# Shaping a nanobody against a DUF2786 protein

The target was a DUF2786 domain-containing protein from unclassified Bacteroidota, or possibly one domain of it: MSFSSPTPDLDKIRETLKKLAVLAKRGEENERQTALGLLQRILQKYNLSISDLKDTDLKEREFNFTSRDNLTILSQCIWSLNPDAQVSFDLGKNKVYVKLKSSEYIEIIEKFLYYYPLYEKEKMKLMLAFICKHGLTTITSDKCDNKENNMSNEEVKQVVLMMSGMEKGSFSTTRKMIERGKK

The binder started as this nanobody: QVQLVESGGGSAQPGGSLRLSCAVSGSGLNLRYMGWFRQAPGKQRELVARITVGSGDTNYADSVKGRFTISRDNGWNTVYLQSNSLKPEDSAVYYCNVERYDPLGQEDLDYWGQGTQVTVSS

Modelled complex:
């Protein structure tokens, strides 16, 4: 059976936590100790408490962000789960507040951890494509040709494709006119 | 669509109190601040009090510090201004304000109520 999605199945995580909680309370001693250890690691990974296992109550959850891109992708992860979610932004403290069940909170964390690195890779390719398209550095032709970028051939093809979709601007200055008038 | 419904304005004696309320409704609210501004005749609209919706952090104009208290309900649907020790210079039209934040930058960011008159007579 082929694996088609890296996104965690929220229902499976919740069921695993429930089974571990039962084993931690009622299993034989060795099984209880193993279950407690696994339960504690999962709760720490998602910054949860044992009370979150009920998943019936909305709790105010807090996210930190480090950039506008970080904030934007996080907010879209939230609203992809619940389009009606009421979200509060504190840009002065770099925090986002939203009321979520523990299952929703876990899914948002996993979505963000999956998608944000993908976004960062695409952003870097776009930046390179823009620089190369507009000739913003005259000594980087090797970077545009992937001689110094250590990019795969597939990544180079993607950058070239991005460049082909861009419109070329027509910037000029007095210095450009003087230099080009002789040659 | 965001809608703001203000209440609690009216007349008071100097040293009296009023409690202003603003009910906020709408789908998919992207909240940053809720707050109160006021405008006296011939003057510019000025901030009175503002609350950061999620954290509960507050900010007050110097002229009302210690006399006015802003708060909101746990559901983030209503903002209150408890206005104590009222002075004649507090007389103004008070406006509820909600500031939203759109991470994609595609929506209007500020919404205003119609205003409610507060009058403090001598």
């Amino acid at each position: 059976m082929s694996f088609s999605s890296p996104t965690p199945d929220l229902d499976k995580i919740r069921e695993t936590l429930k089974k571990l909680a039962v084993l931690a309370k009622r299993g034989e001693e060795n099984e209880r100790q193993t279950a407690l250890g696994l339960l504690q690691r999962i709760l720490q990974k998602y910054n949860l408490s044992i009370s979150d296992l009920k998943d019936t109550d909305l709790k105010e959850r807090e996210f930190n962000f480090t950039s506008r891109d970080n904030l934007t992708i996080l907010s879209q992860c939230i609203w992809s789960l619940n389009p009606d979610a009421q979200v509060s932004f504190d840009l002065g403290k770099n925090k986002v507040y939203v009321k979520l069940k523990s299952s929703e909170y876990i899914e948002i964390i996993e979505k963000f951890l999956y998608y944000y690195p993908l976004y960062e890779k695409e952003k870097m390719k776009l930046m390179l494509a823009f620089i190369c398209k507009h000739g913003l550095t005259t000594i980087t032709s090797d970077k545009c040709d992937n001689k110094e970028n250590n990019m795969s051939n597939e990544e180079v093809k993607q950058v070239v494709l991005m460049m082909s979709g861009m419109e070329k601007g027509s910037f000029s200055t007095t210095r450009k006119m003087i230099e080009r008038g002789k040659k | 669509q965001v809608q703001l419904v203000e209440s609690g304005g009216g007349s008071a004696q100097p040293g009296g109190s009023l409690r202003l309320s603003c009910a906020v409704s709408g789908s998919g609210l992207n909240l940053r601040y809720m707050g109160w501004f006021r405008q006296a005749p011939g003057k510019q609209r000025e901030l009175v009090a503002r609350i950061t919706v999620g954290s509960g952090d507050t900010n007050y104009a110097d002229s009302v510090k210690g006399r006015f208290t802003i708060s909101r309900d746990n559901g983030w649907n209503t903002v209150y201004l408890q206005s104590n020790s009222l002075k004649p210079e507090d007389s103004a039209v008070y406006y509820c304000n909600v500031e939203r934040y759109d991470p994609l930058g595609q929506e209007d960011l500020d919404y205003w109520g119609q205003g409610t008159q507060v009058t403090v007579s001598s």

Residues are numbered sequentially along each chain, not by an antibody scheme. The target site combined a helical face, from Arg68 to Trp79, with neighbouring strands carrying Val87 to Asp90 and Tyr97 to Lys99. The starting nanobody had no reliable placement on the target.

All structures and binding effects here are model predictions, not experimental results. Each variant was made from the best design so far, called the template, and compared with it.

## The binding loops and the target strand

The mutation p.Ser55Ile, in the CDR2 loop, was predicted to weaken binding. Neither version docked convincingly, so no contacts could explain the difference.

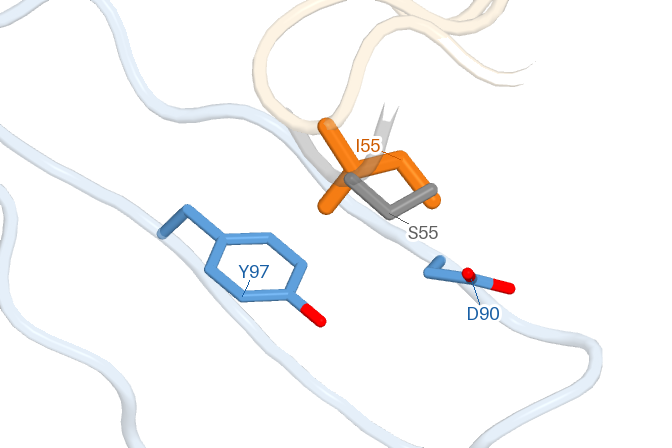
Mutation p.Ser55Ile is shown with the old side chain in gray, the new one in orange, and target Asp90 and Tyr97 in blue. Dashes in these pictures mark polar contacts in a single prediction; the discussion ignores those that don't recur across predictions.

In CDR1, p.Arg32Asn was predicted to strengthen binding and gave the new template. The nanobody now had a defined position, with Asn32 lying against target Phe89 and hydrogen bonding to its backbone. The long, positively charged arginine may have kept the loop from settling there.

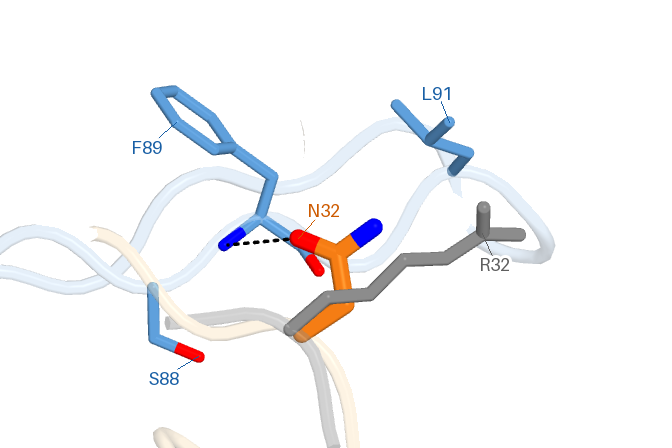
Mutation p.Arg32Asn appears with target Ser88, Phe89 and Leu91.

The variant p.Tyr33Met + p.Tyr101Gln, spanning CDR1 and CDR3, was predicted to bind worse. Tyr33 had hydrogen bonded to target Asp90, while Tyr101 had covered target Leu71, Phe89 and Leu91. Without the two rings, the placement became uncertain again. Glutamine seemed a poor match for that greasy patch, but either mutation could have been responsible.

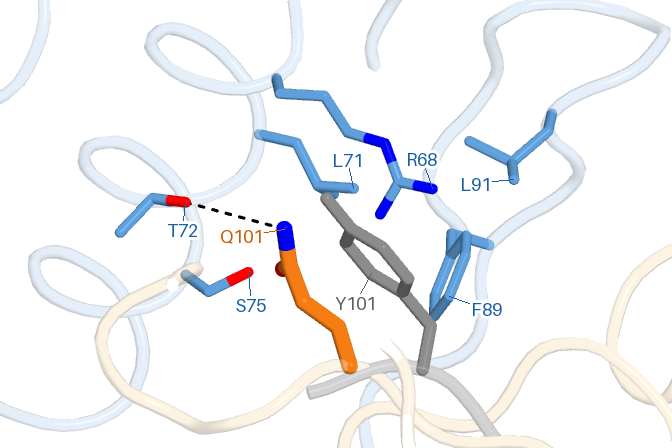
Mutation p.Tyr101Gln is drawn with target residues including Leu71, Phe89 and Leu91.

With p.Leu31Ser in CDR1, the nanobody was predicted to bind better, and the mutation was kept. Position 31 retained its backbone hydrogen bond to target Ser88 and added a backbone-to-backbone bond with target Val87, although binder Val53 eased away from Ser88. The smaller side chain probably helped the two main chains pair, as neighbouring strands do in a sheet.

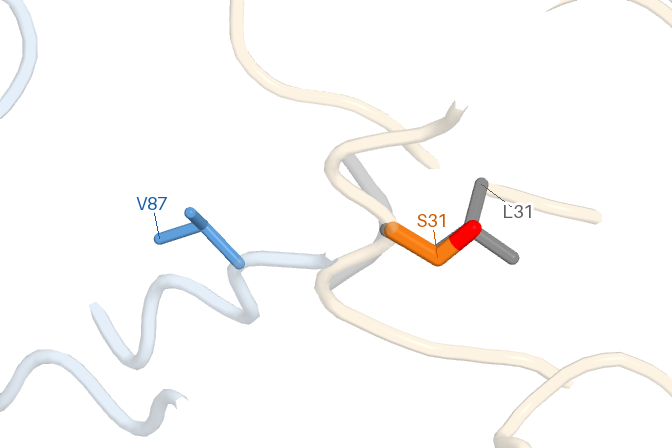
Mutation p.Leu31Ser is shown beside target Val87.

Next door, p.Asn30Leu was predicted to strengthen binding and joined the template. Both side chains sat against target Trp79, Val87 and Phe89, so the likely benefit was a hydrocarbon replacing a polar amide in hydrophobic surroundings. Binder Asn77 also gained contact with target Gln86. The losses included the hydrogen bond from binder Asn32, suggesting that this bond was dispensable.

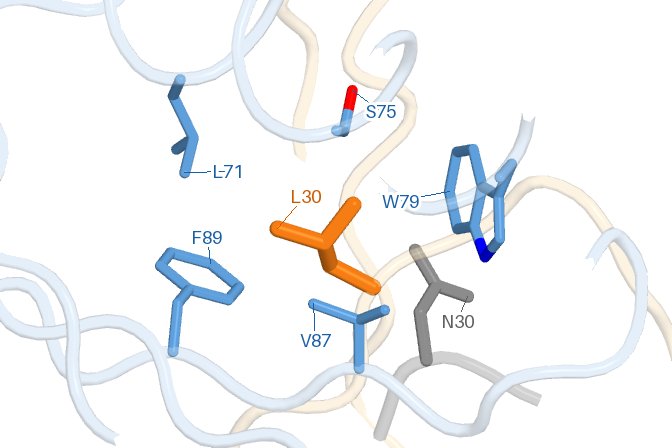
Mutation p.Asn30Leu appears among target Leu71, Ser75, Trp79, Val87 and Phe89.

The CDR1 pair p.Leu30Pro + p.Asn32His was predicted to weaken binding. Pro30 kept leucine's partners and His32 added target Leu91, but binder Ser31 lost its main-chain bonds to target Val87 and Phe89. Proline's rigid ring may have distorted the pairing, although histidine's part could not be separated out.

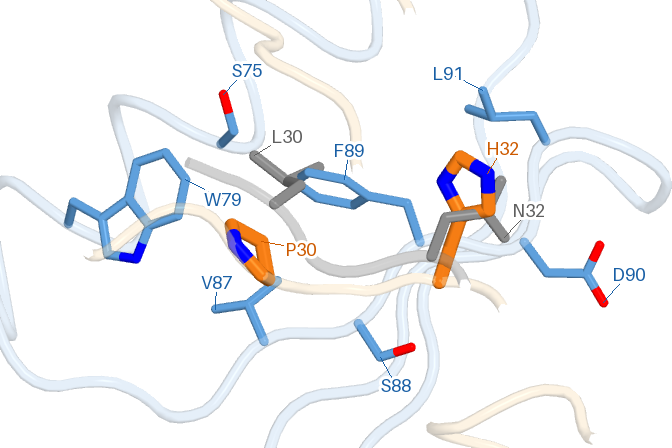
Mutations p.Leu30Pro + p.Asn32His are shown with target residues including Trp79, Val87, Phe89 and Leu91.

The single mutation p.Asn32Glu left predicted binding about the same, so the template kept asparagine. Glutamate leaned on target Phe89 just as asparagine had. This tolerance suggested that the earlier gain at position 32 owed more to removing arginine than to anything unique about asparagine.

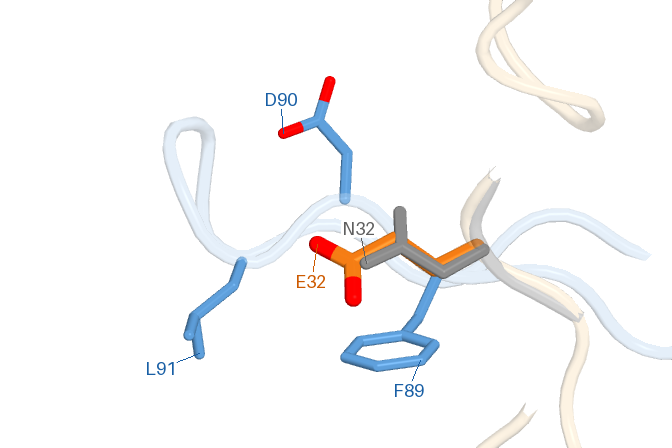
Mutation p.Asn32Glu is drawn with target Phe89, Asp90 and Leu91.

## Around target Trp79 and Ser88

In CDR3, p.Pro103Phe + p.Leu104Asp was predicted to bind far worse. Pro103 had rested on target Ser75 and Trp79, its backbone hydrogen bonded to target Thr72, while Leu104 only grazed the helix. The variant could no longer be placed reliably. A bulky ring replacing compact proline was a plausible cause, but so was the new charge.

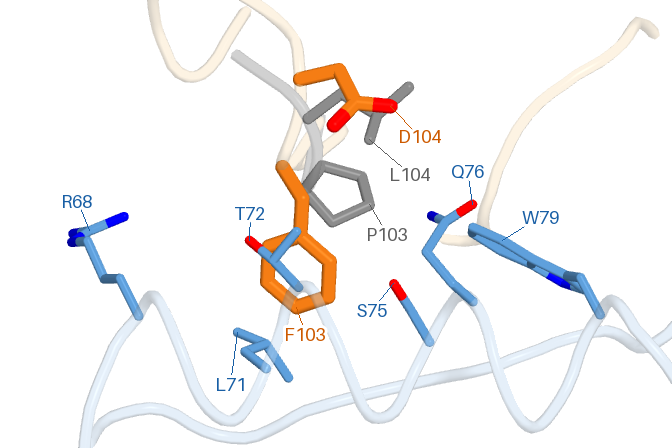
Variant p.Pro103Phe + p.Leu104Asp is laid onto the earlier design's pose, with target residues including Thr72, Ser75, Gln76 and Trp79.

Back in CDR1, p.Gly28Leu made little difference to predicted binding and was not kept. Position 28 traded a faint contact with target Trp79 for an equally faint one with Gln86. Elsewhere, gains and losses apparently cancelled: binder Leu29 paired with the backbone of target Val87, for example, while binder Pro103 lost its bond to target Thr72.

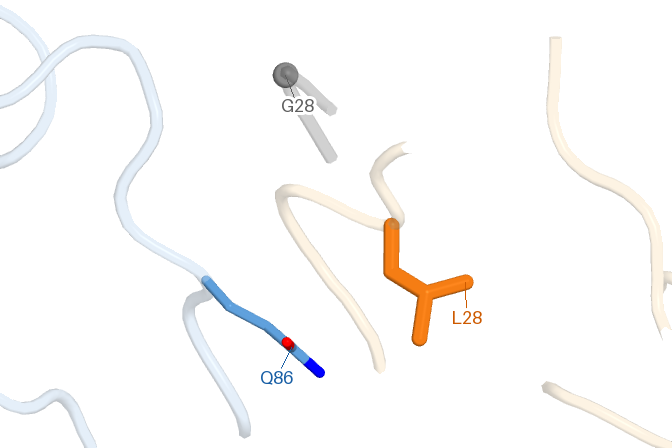
Mutation p.Gly28Leu appears with target Gln86, the old binder laid onto the new pose.

The CDR1 variant p.Leu30Tyr was predicted to bind worse. Tyrosine hydrogen bonded to the backbone of target Leu71 and Ser75 and still met Val87 and Phe89, but it gave up leucine's contact with target Trp79. The new bonds may not have repaid the cost of fitting a larger, more polar group between helix and strand.

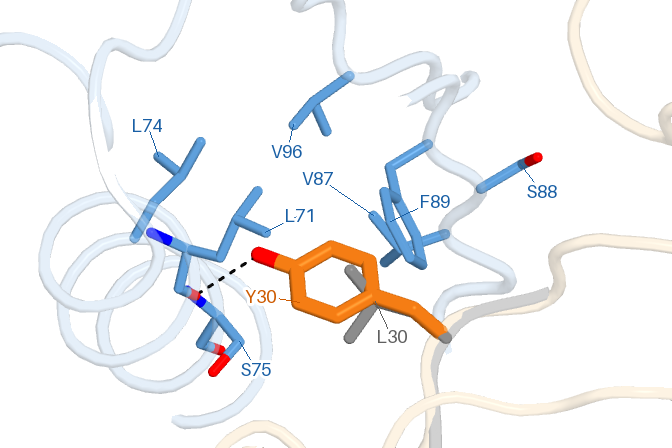
Mutation p.Leu30Tyr is shown with target residues including Leu71, Ser75, Val87 and Phe89.

Predicted binding was essentially unchanged by the neighbouring p.Leu29Ile, and the template stood. Leucine had only brushed target Trp79 and Val87, whereas isoleucine met target Gln86 and formed a main-chain bond with Val87. Two losses may have offset this: binder Ser31's bond to target Ser88, and binder Asn77's contact with target Gln86.

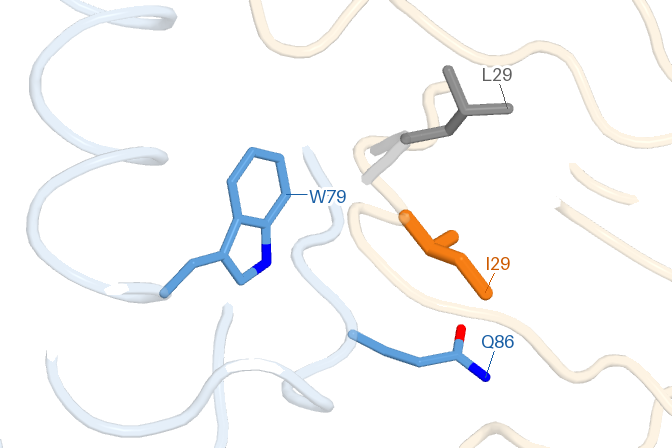
Mutation p.Leu29Ile is drawn with target Trp79 and Gln86.

In CDR2, p.Val53Phe was predicted to weaken binding greatly. Phenylalanine lay against target Ser88, which valine had scarcely reached, and the same Ser31 and Asn77 contacts disappeared from the binder. Those losses had been tolerated with p.Leu29Ile, so the contacts did not explain so large a drop. The ring may have crowded the paired strands.

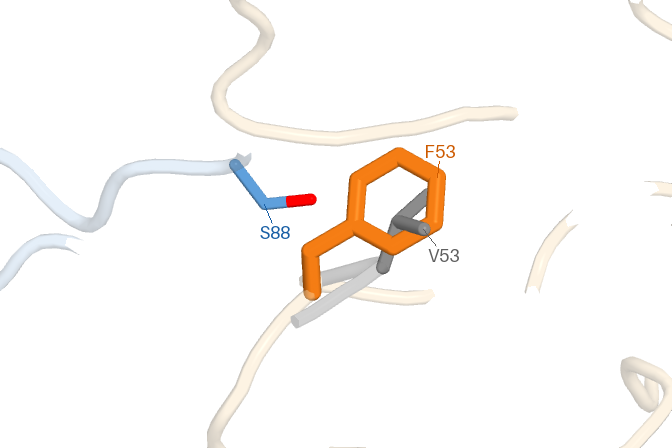
Mutation p.Val53Phe appears beside target Ser88.

## CDR3 on the helix, CDR2 at the rim

The CDR3 mutation p.Pro103Tyr was predicted to weaken binding. Tyrosine merely skimmed target Gln76 and Trp79, losing proline's close fit and its backbone bond to target Thr72. Binder Gln106 also came off target Arg68. This single change suggested that proline's compact shape helped seat the loop on the helix.

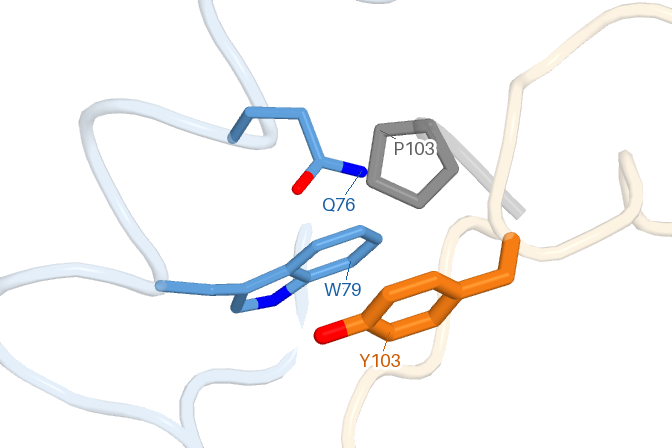
Mutation p.Pro103Tyr is shown with target Gln76 and Trp79, the old binder laid onto the new pose.

Combining CDR2 and CDR3 changes, p.Ser55Met + p.Pro103His was predicted to bind far worse. Ser55 had sat lightly by target Asp90, Lys93 and Tyr97, and Pro103 against the helix, but the variant found no convincing position. That fitted a preference for proline at 103, without isolating it.

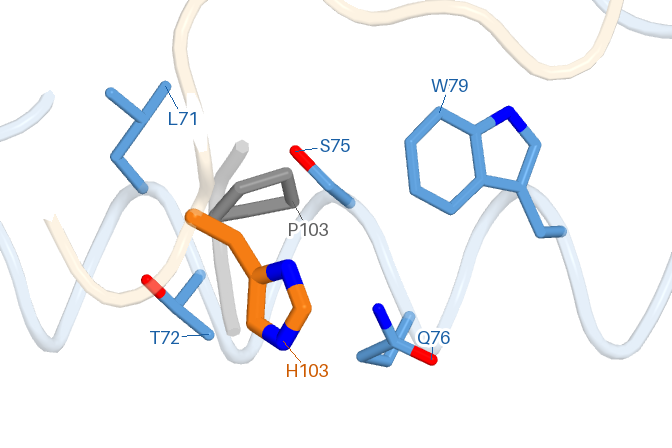
Mutation p.Pro103His is drawn with target Leu71, Thr72, Ser75, Gln76 and Trp79.

In the same loops, p.Ser55Met + p.Leu104Asn was predicted to bind worse. Met55 settled against target Lys93 and Tyr97, and Asn104 hydrogen bonded to target Gln76, while binder Ser31 lost its bond to target Ser88. These changes, mostly gains, did not readily explain the result. The milder decline hinted that replacing Pro103 had contributed to the previous variant's larger one.

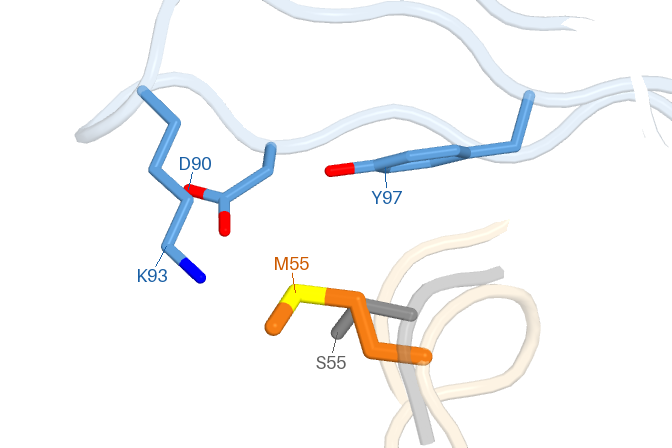
Mutation p.Ser55Met appears with target Asp90, Lys93 and Tyr97.

The CDR3 pair p.Tyr101Phe + p.Gly105Phe was predicted to strengthen binding and was carried forward. Phe101 lost tyrosine's hydrogen bond to target Arg68 but stayed against Arg68, Leu71 and Phe89. Binder Asp108 gained a salt bridge to that arginine, while position 105 made no lasting target contact before or after. Removing the hydroxyl may have freed the arginine for a charged partner, or replacing flexible glycine may have steadied the loop. Neither mutation was tested alone.

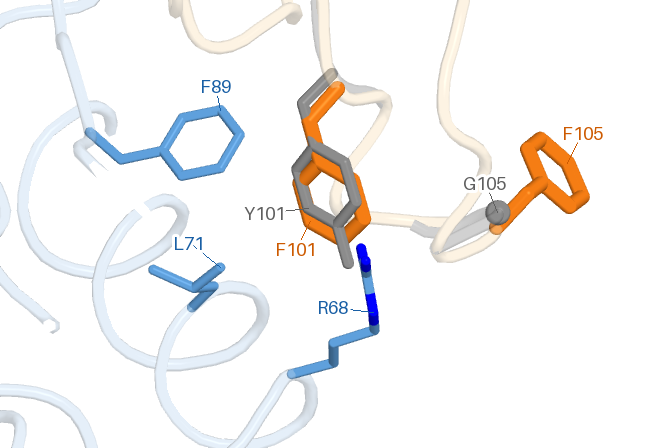
Mutations p.Tyr101Phe + p.Gly105Phe are shown with target Arg68, Leu71 and Phe89.

## The whole interface

The best design carried p.Asn30Leu + p.Leu31Ser + p.Arg32Asn + p.Tyr101Phe + p.Gly105Phe. It was predicted to bind far better than the start, although its interface was modelled with only moderate confidence.

Its sequence was: QVQLVESGGGSAQPGGSLRLSCAVSGSGLLSNYMGWFRQAPGKQRELVARITVGSGDTNYADSVKGRFTISRDNGWNTVYLQSNSLKPEDSAVYYCNVERFDPLFQEDLDYWGQGTQVTVSS

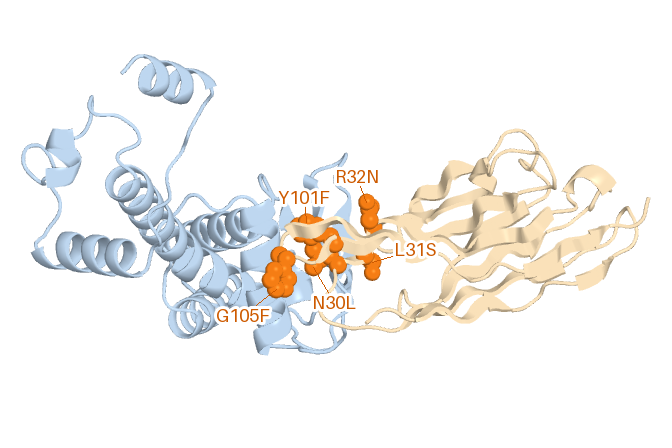
The final complex is shown with the target in pale blue, the binder in pale orange, and side chains that differ from the start as orange spheres.

In CDR1, the predictions favored a hydrophobic anchor beside a stretch of paired backbone. That meant leucine at 30, against target Leu71, Trp79, Val87 and Phe89, and a small serine at 31, whose main chain bonded to the target strand. At 32, asparagine or glutamate was preferable to arginine.

In CDR3, they favored an aromatic ring at 101 and proline at 103, supported by polar Gln106 bonding to target Asp69 and Thr72, and acidic Asp108 pairing with target Arg68. Elsewhere, binder Asp57 formed a salt bridge with target Lys93, and framework Trp76 spread across the target's strands. These supporting residues were never varied, so their preferences remained untested.

The changes to avoid, by these predictions, were aromatic bulk at binder positions 30, 53 and 103 and, less certainly, larger hydrophobic residues at 55. Extra contacts alone were a poor guide: the modelled target favored side chains that matched its hydrophobic patch while letting the nanobody's backbone lie close to strand and helix.